Designing a minibinder against a Fido domain-containing protein

Target, a Fido domain-containing protein: MIIRLTCEAVIAINESVTGPDHGLDSRDLLESAVGEPFQTWGGDDFHPTLVEKAAVLLRGIASNHPFRDGNKRTSWLSCVNFLALNESPLDRAKIDPILAGHMVLNVVKGEISYQDVAVWLAEHLQ

Starting binder: MSPDEEAAEIMRKLKEMSNEEAVEFMKKEFPEYIKKVDEIVEKVKKKFGKVSEKEAKLLLLNLLAPIMFKKYIEYDKIILEEIGD

A model of the two together, with the target as the first chain:
Amino acid sequence: MIIRLTCEAVIAINESVTGPDHGLDSRDLLESAVGEPFQTWGGDDFHPTLVEKAAVLLRGIASNHPFRDGNKRTSWLSCVNFLALNESPLDRAKIDPILAGHMVLNVVKGEISYQDVAVWLAEHLQ
Amino acid sequence: MSPDEEAAEIMRKLKEMSNEEAVEFMKKEFPEYIKKVDEIVEKVKKKFGKVSEKEAKLLLLNLLAPIMFKKYIEYDKIILEEIGD
């Protein structure tokens, strides 16, 4: 059973990275980003693996831009927390932190796909 | 113990507890989050009869995400700086 992040959890993460400048501009965009990993087609998971769901969540929050500020930082932390909640945490010893940051920026720019992010996540699990 | 390992251990404990035990555990372990725990409990009560015990547990487990972010923010500081936003 895969544990979902709630919108409230993501909002709390955003508040922590932005502090007094926090703000949710669109709950609908946030609900869309949080829900997309669990989308089905004819009863089948469109994103069947945990890492695909995490990648879609990361891209969704960062690209839908539901918050006033900190959407990309929130997307990274939400992805990390989602994986940890599902007992598949990242192995920080495998991660080059500069390249990880670039990965987040590149998926938002459309330079890599969410599938590329999922492969990256799978390679960096504990 | 990394933040990820610490979170996983807490998750395992919470999954084995009843909802009442989990609420008490969260308040004892994270006293600075008592208000957040109470907010979650109140949401569950407002949906009385519509929320399964499993769903209530999932809402409580989601409280750990923001609690653990302090550790992730510090642990991932370079990543967050590179992102910048």

All structures here are computer models, and every effect on binding is predicted from them rather than measured.

What happens when D4N, P66E and I83K are made together in the starting binder, the first incumbent? Asp4, in helix 1, touches target Pro89 and forms a salt bridge with Arg92. In helix 4, Pro66 meets target Ala12, and Ile83 lies among target Lys72, Arg73, Trp76, Gly101 and Val104.

Result: Predicted binding is much weaker, and the incumbent stays. The variant cannot be placed reliably on the target. Putting charges into nonpolar contacts may be costly, but no single replacement can be blamed.

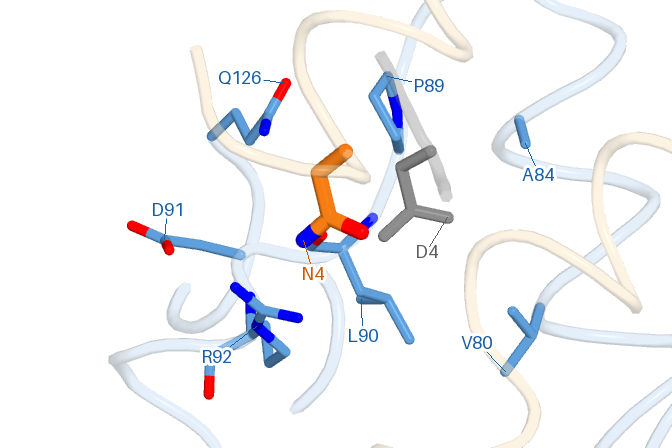
D4N is shown with the old side chain gray, the new one orange, and target residues including Pro89 and Arg92 blue. Throughout, dashed lines are the polar contacts of just the one model drawn; the text follows the consensus of the predictions, so the two can differ.

How does I78E fare, replacing a helix 4 isoleucine that rests against target Pro97?

Result: The replacement is computed to be favorable and is carried forward. Glu78 still touches Pro97, while binder Gly84 gains a backbone hydrogen bond to target Arg73 and binder Glu82 shifts from target Gly101 and His102 to Pro97. The site may be exposed enough to suit a charge, though the contacts give no clear explanation.

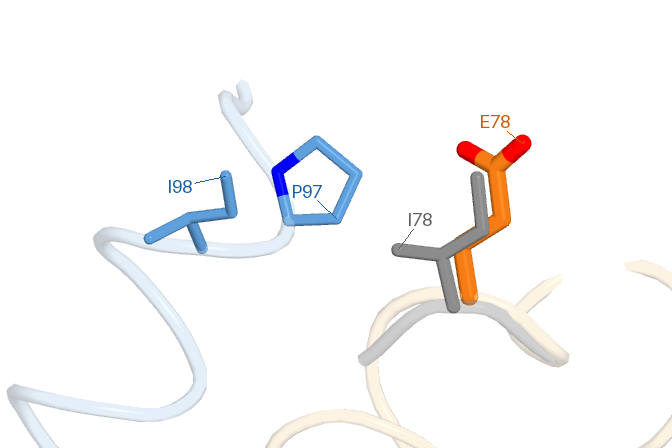
I78E is shown beside target Pro97 and Ile98.

What does I83T do where the binder's isoleucine contacts target Lys72, Arg73, Trp76 and Val104?

Result: This variant is expected to be a much weaker binder than the incumbent. Thr83 keeps Lys72 and Val104 but loses Arg73 and Trp76. It is probably too short and polar for a pocket lined by an aromatic ring and the carbon stems of basic residues.

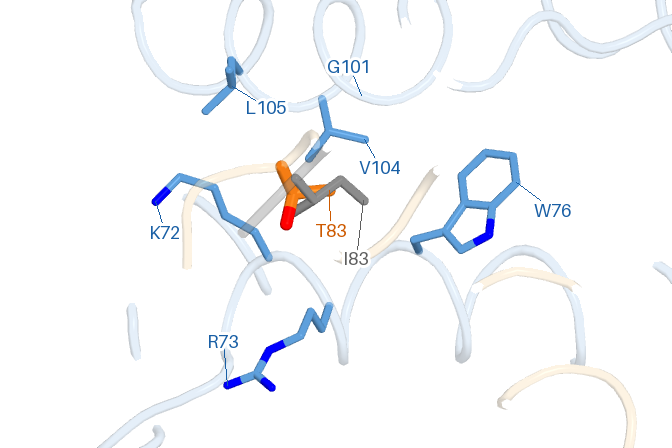
I83T is shown among target Lys72, Arg73, Trp76 and Val104.

What follows from Y75E, at a helix 4 tyrosine lying against target Arg92?

Result: The change is computed to be unfavorable and is dropped. Glu75 touches Arg92 but forms no salt bridge. A broad ring may suit this arginine better than an unpaired opposite charge.

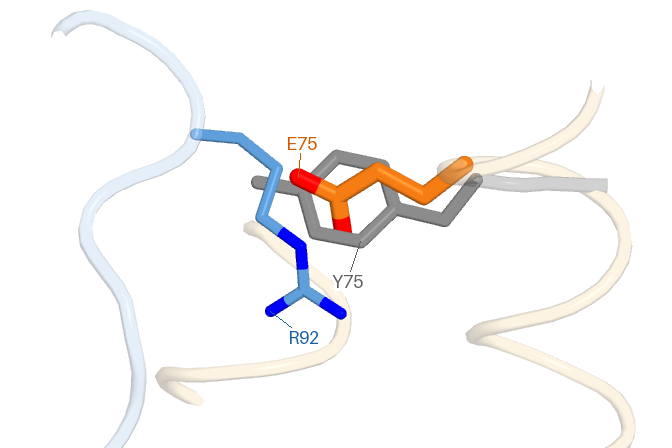
Y75E is shown next to target Arg92.

What is the effect of F69T, which puts a small polar residue in helix 4 where phenylalanine touches target Ala12, Ile13 and Ser16?

Result: Predicted binding is much stronger, and this variant, which also carries I78E, becomes the incumbent. Thr69 keeps the Ile13 contact and hydrogen-bonds to target Asn81. A hydroxyl that satisfies this amide seems worth more than the ring's wider coverage.

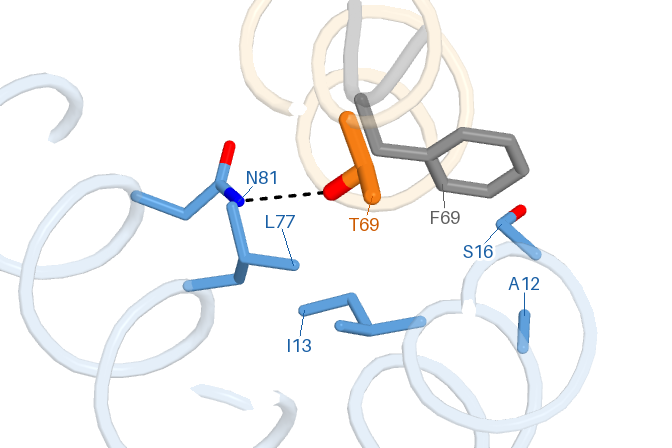
F69T is shown with target Ala12, Ile13, Ser16 and Asn81.

How does P66V compare, given that the binder's proline sits against target Ala9 and Ala12?

Result: It is predicted to be tolerated, with no clear gain, and is not kept. Val66 meets the same alanines, suggesting that either compact nonpolar side chain fits.

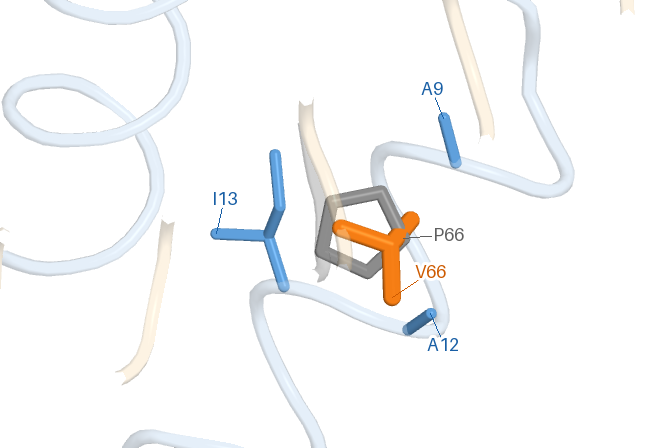
P66V is shown facing target Ala9, Ala12 and Ile13.

What comes of combining K54L, I79Y and I83L in helix 4? Lys54 touches target Met1, Ile79 meets target Trp76, Pro97 and Ala100, and Ile83 contacts target Lys72, Arg73, Trp76 and Val104.

Result: The combination is predicted to be very damaging and is discarded. Leu54 has no lasting target contact, Tyr79 keeps the old partners, and Leu83 trades Lys72 and Val104 for Gly101. A poorer fit around Trp76 is plausible, but the effects cannot be separated.

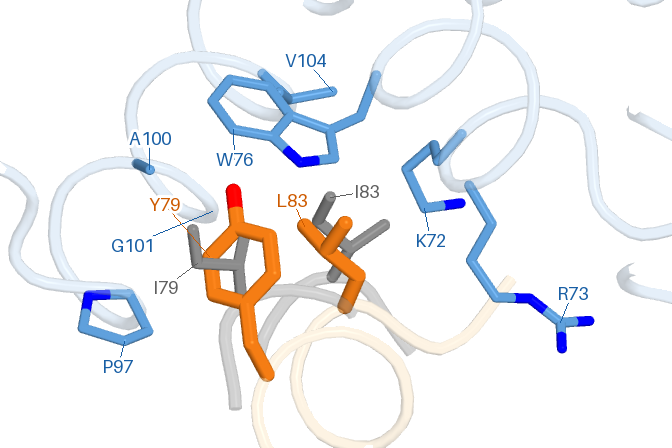
I83L and I79Y are shown around target Arg73, Trp76, Pro97 and Val104.

How do D76W, E78R and L80W act together in helix 4? Asp76 hydrogen-bonds to target Trp76 and pairs with target Arg92, Glu78 touches target Pro97, and Leu80 meets target Arg73, Trp76 and Leu77.

Result: Predicted binding is weaker, so the incumbent stands. The new tryptophan at binder position 76 spreads over a largely nonpolar target patch including Leu77, Val80, Leu90 and Ile95, without the aspartate's polar bonds. Binder Arg78 keeps Pro97, and binder Trp80 loses target Trp76. Bulk or the charge reversal may outweigh the added contact.

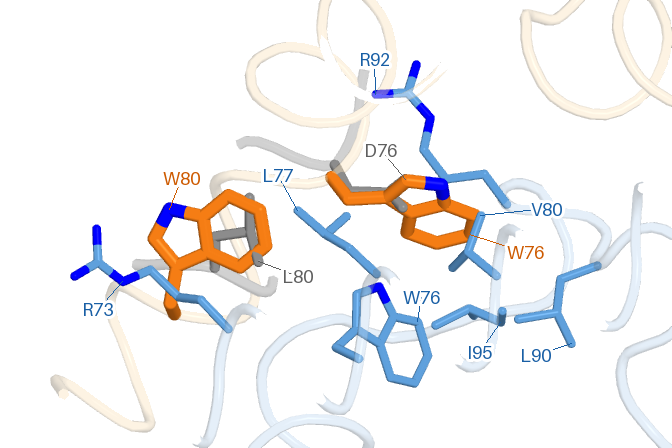
D76W and L80W are shown with target Arg73, Trp76, Leu77 and Arg92.

What about D76Y alone, replacing the aspartate that bonds to target Trp76 and Arg92?

Result: Predicted binding is about the same, and the incumbent is retained. Binder Tyr76 lies against target Trp76, Val80 and Arg92, while binder Glu78 gains a salt bridge to Arg92 and binder Asp4 loses one. The new contacts may offset the lost bonds.

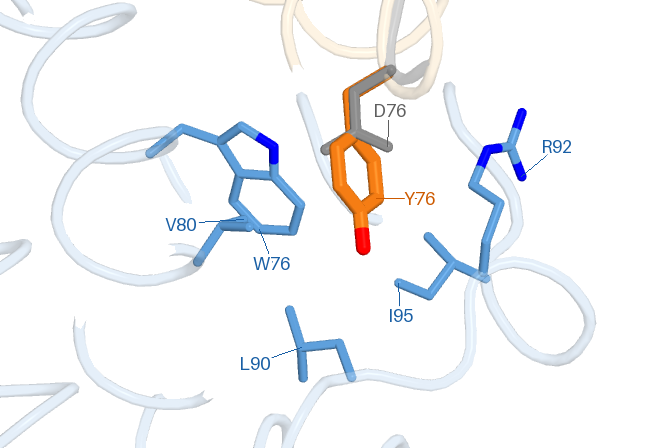
D76Y is shown near target Trp76, Val80 and Arg92.

How does I83M suit the pocket where isoleucine meets target Lys72, Arg73, Trp76 and Val104?

Result: The replacement is computed to be neutral and is not adopted. Met83 reaches all those residues plus target Gly101. Unlike threonine, it appears long and nonpolar enough to fill the space.

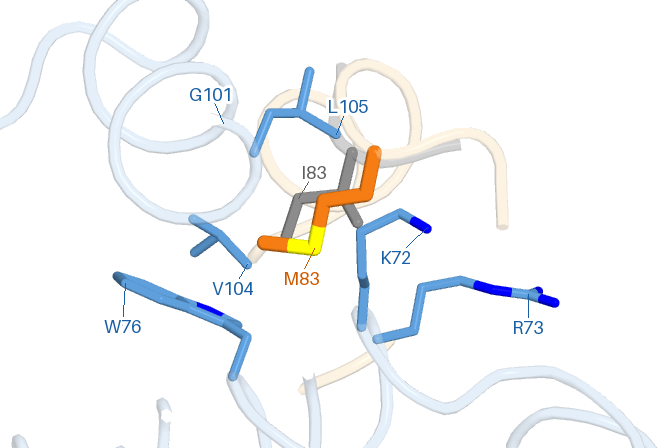
I83M is shown among target Lys72, Arg73, Trp76, Gly101 and Val104.

What happens with D4I, M11Y and N62Y? In helix 1, Asp4 contacts target Pro89 and Arg92, and Met11 touches target Leu85. Asn62, in helix 4, lies against target Leu5 and Thr6 and hydrogen-bonds to the Arg4 and Thr6 backbone and the Thr6 side chain.

Result: The set is computed to be strongly unfavorable and is rejected. Ile4 keeps its neighbors without the salt bridge, Tyr11 makes only glancing contacts, and Tyr62 merely grazes target Ala9. Losing the asparagine's hydrogen bonds is a likely contributor, though it is not tested alone.

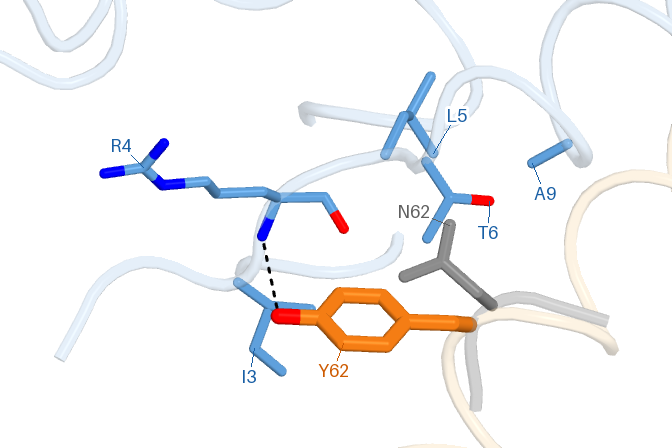
N62Y is shown beside target Arg4, Leu5, Thr6 and Ala9.

What does D76L do in place of the aspartate's bonds to target Trp76 and Arg92?

Result: Leucine is predicted to be tolerated, leaving the incumbent unchanged. It touches target Val80 and Arg92, and binder Glu78 again pairs with Arg92 as binder Asp4 loses its bridge. Position 76 apparently does not require a charge.

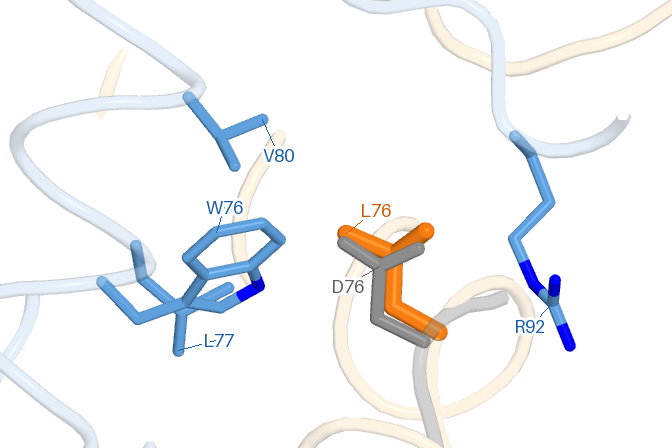
D76L is shown with target Trp76, Val80 and Arg92.

How does Y72L fare, at a helix 4 tyrosine touching target Val80 and Asn81?

Result: Predicted binding hardly changes, and the variant is set aside. Binder Leu72 contacts target Leu77 and Val80, so a nonpolar side chain without a ring seems sufficient.

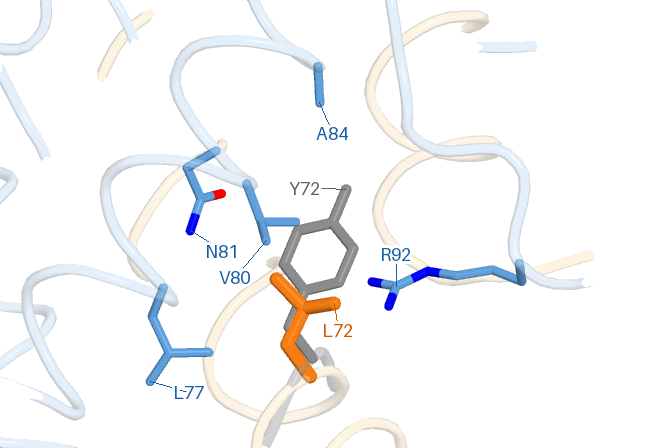
Y72L is shown facing target Leu77, Val80 and Asn81.

What follows from D4A, shortening the residue that touches target Pro89 and forms a salt bridge with Arg92?

Result: The change is computed to be neutral and is not kept. Ala4 still meets Pro89, and binder Glu78 pairs with Arg92, perhaps compensating for the missing aspartate.

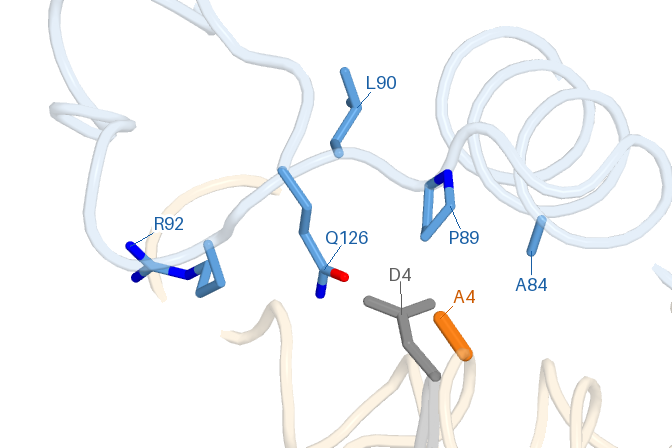
D4A is shown near target Pro89 and Arg92.

What is the effect of I73V, trimming a helix 4 side chain that rests on target Ser16 and Val17?

Result: The variant is expected to be a weaker binder and is dropped. Val73 only brushes target Val17 and Leu77. Isoleucine's extra carbon probably supplies the reach needed for close contact.

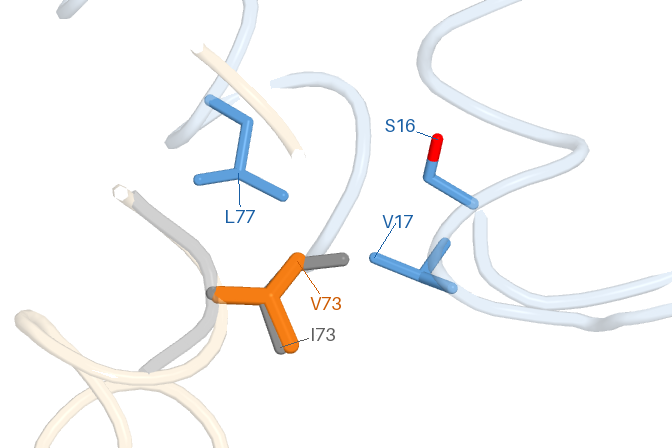
I73V is shown with target Ser16, Val17 and Leu77.

How does Y72F compare, removing the hydroxyl from the ring beside target Val80 and Asn81?

Result: Predicted binding is essentially level with the incumbent, which stays. Phe72 keeps both contacts, suggesting that the hydroxyl adds little.

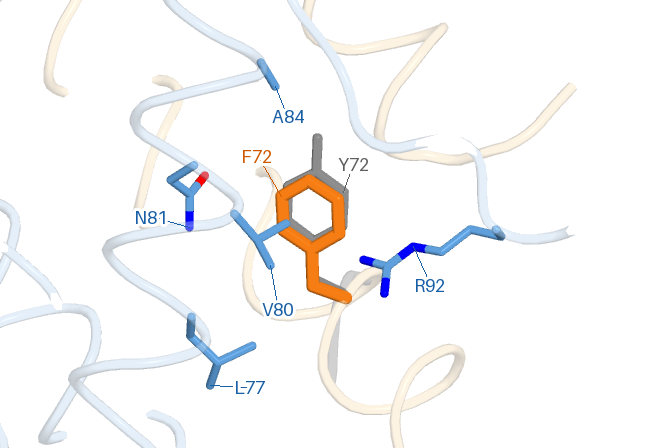
Y72F is shown beside target Val80 and Asn81.

What comes of M11S, P66V and Y72L together? Met11 touches target Leu85, Pro66 meets target Ala9 and Ala12, and Tyr72 contacts target Val80 and Asn81.

Result: The combination is predicted to be advantageous and becomes the incumbent. Ser11 stays against Leu85 and hydrogen-bonds to its backbone, Val66 keeps both alanines, and Leu72 keeps Val80. Binder Glu5 also gains a hydrogen bond to target Gln126. Since P66V and Y72L are each neutral alone, the serine may contribute, but the gain could equally depend on the combination.

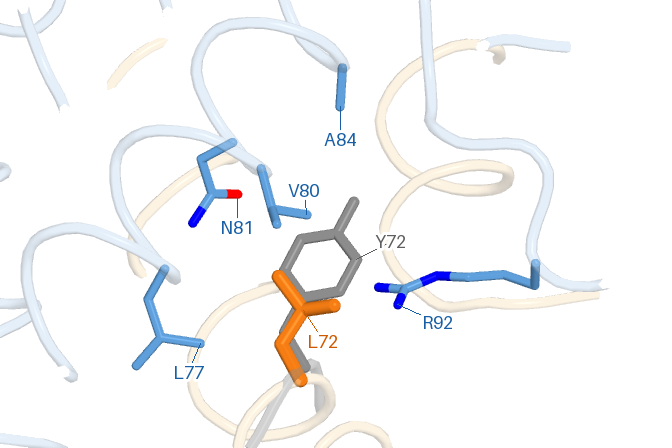
Y72L is shown with target Leu77, Val80 and Asn81.

The best design overall carries M11S, P66V, F69T, Y72L and I78E, and is expected to be a much stronger binder than the start, with a confidently modelled interface.

Final binder: MSPDEEAAEISRKLKEMSNEEAVEFMKKEFPEYIKKVDEIVEKVKKKFGKVSEKEAKLLLLNLLAVIMTKKLIEYDKEILEEIGD

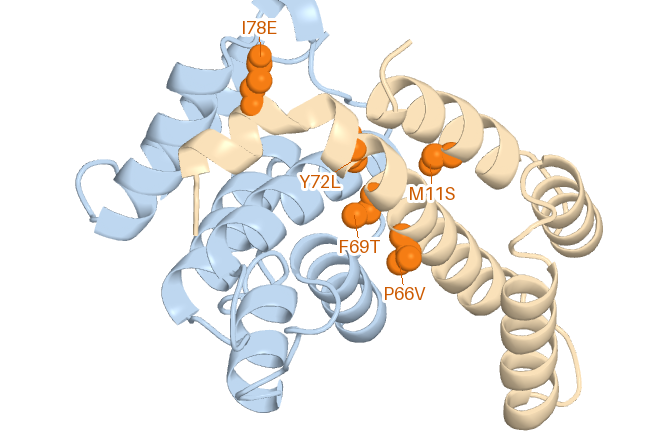
The whole final complex is shown with the target pale blue, the binder pale orange, and side chains that differ from the start as orange spheres.

Against this target, the predictions favor an interface carried mainly by binder helix 4. Position 83 needs a sizeable nonpolar side chain, isoleucine or methionine, reaching target Arg73, Trp76 and Val104. Position 73 favors isoleucine against target Ser16 and Val17, and position 69 favors threonine bonded to target Asn81. Tyrosine is preferred to glutamate at 75, and glutamate to isoleucine at 78.

Evidence from combined replacements also supports binder Asn62 and Ser11, which hydrogen-bond to the target backbone, and binder Ile79 beside target Trp76. Binder Asp85 bonds to the backbone of target Gly70 through Arg73, although it is never varied. There is more freedom at binder positions 4 (aspartate or alanine), 66 (proline or valine), 72 (tyrosine, phenylalanine or leucine) and 76 (aspartate, tyrosine or leucine).

The predictions argue against shortening the side chain at 73 or placing a small polar one at 83. Less certainly, because these replacements come only in groups, they disfavor charges at 66 and 83, a bulky ring at 62, and tryptophans at 76 and 80 alongside arginine at 78.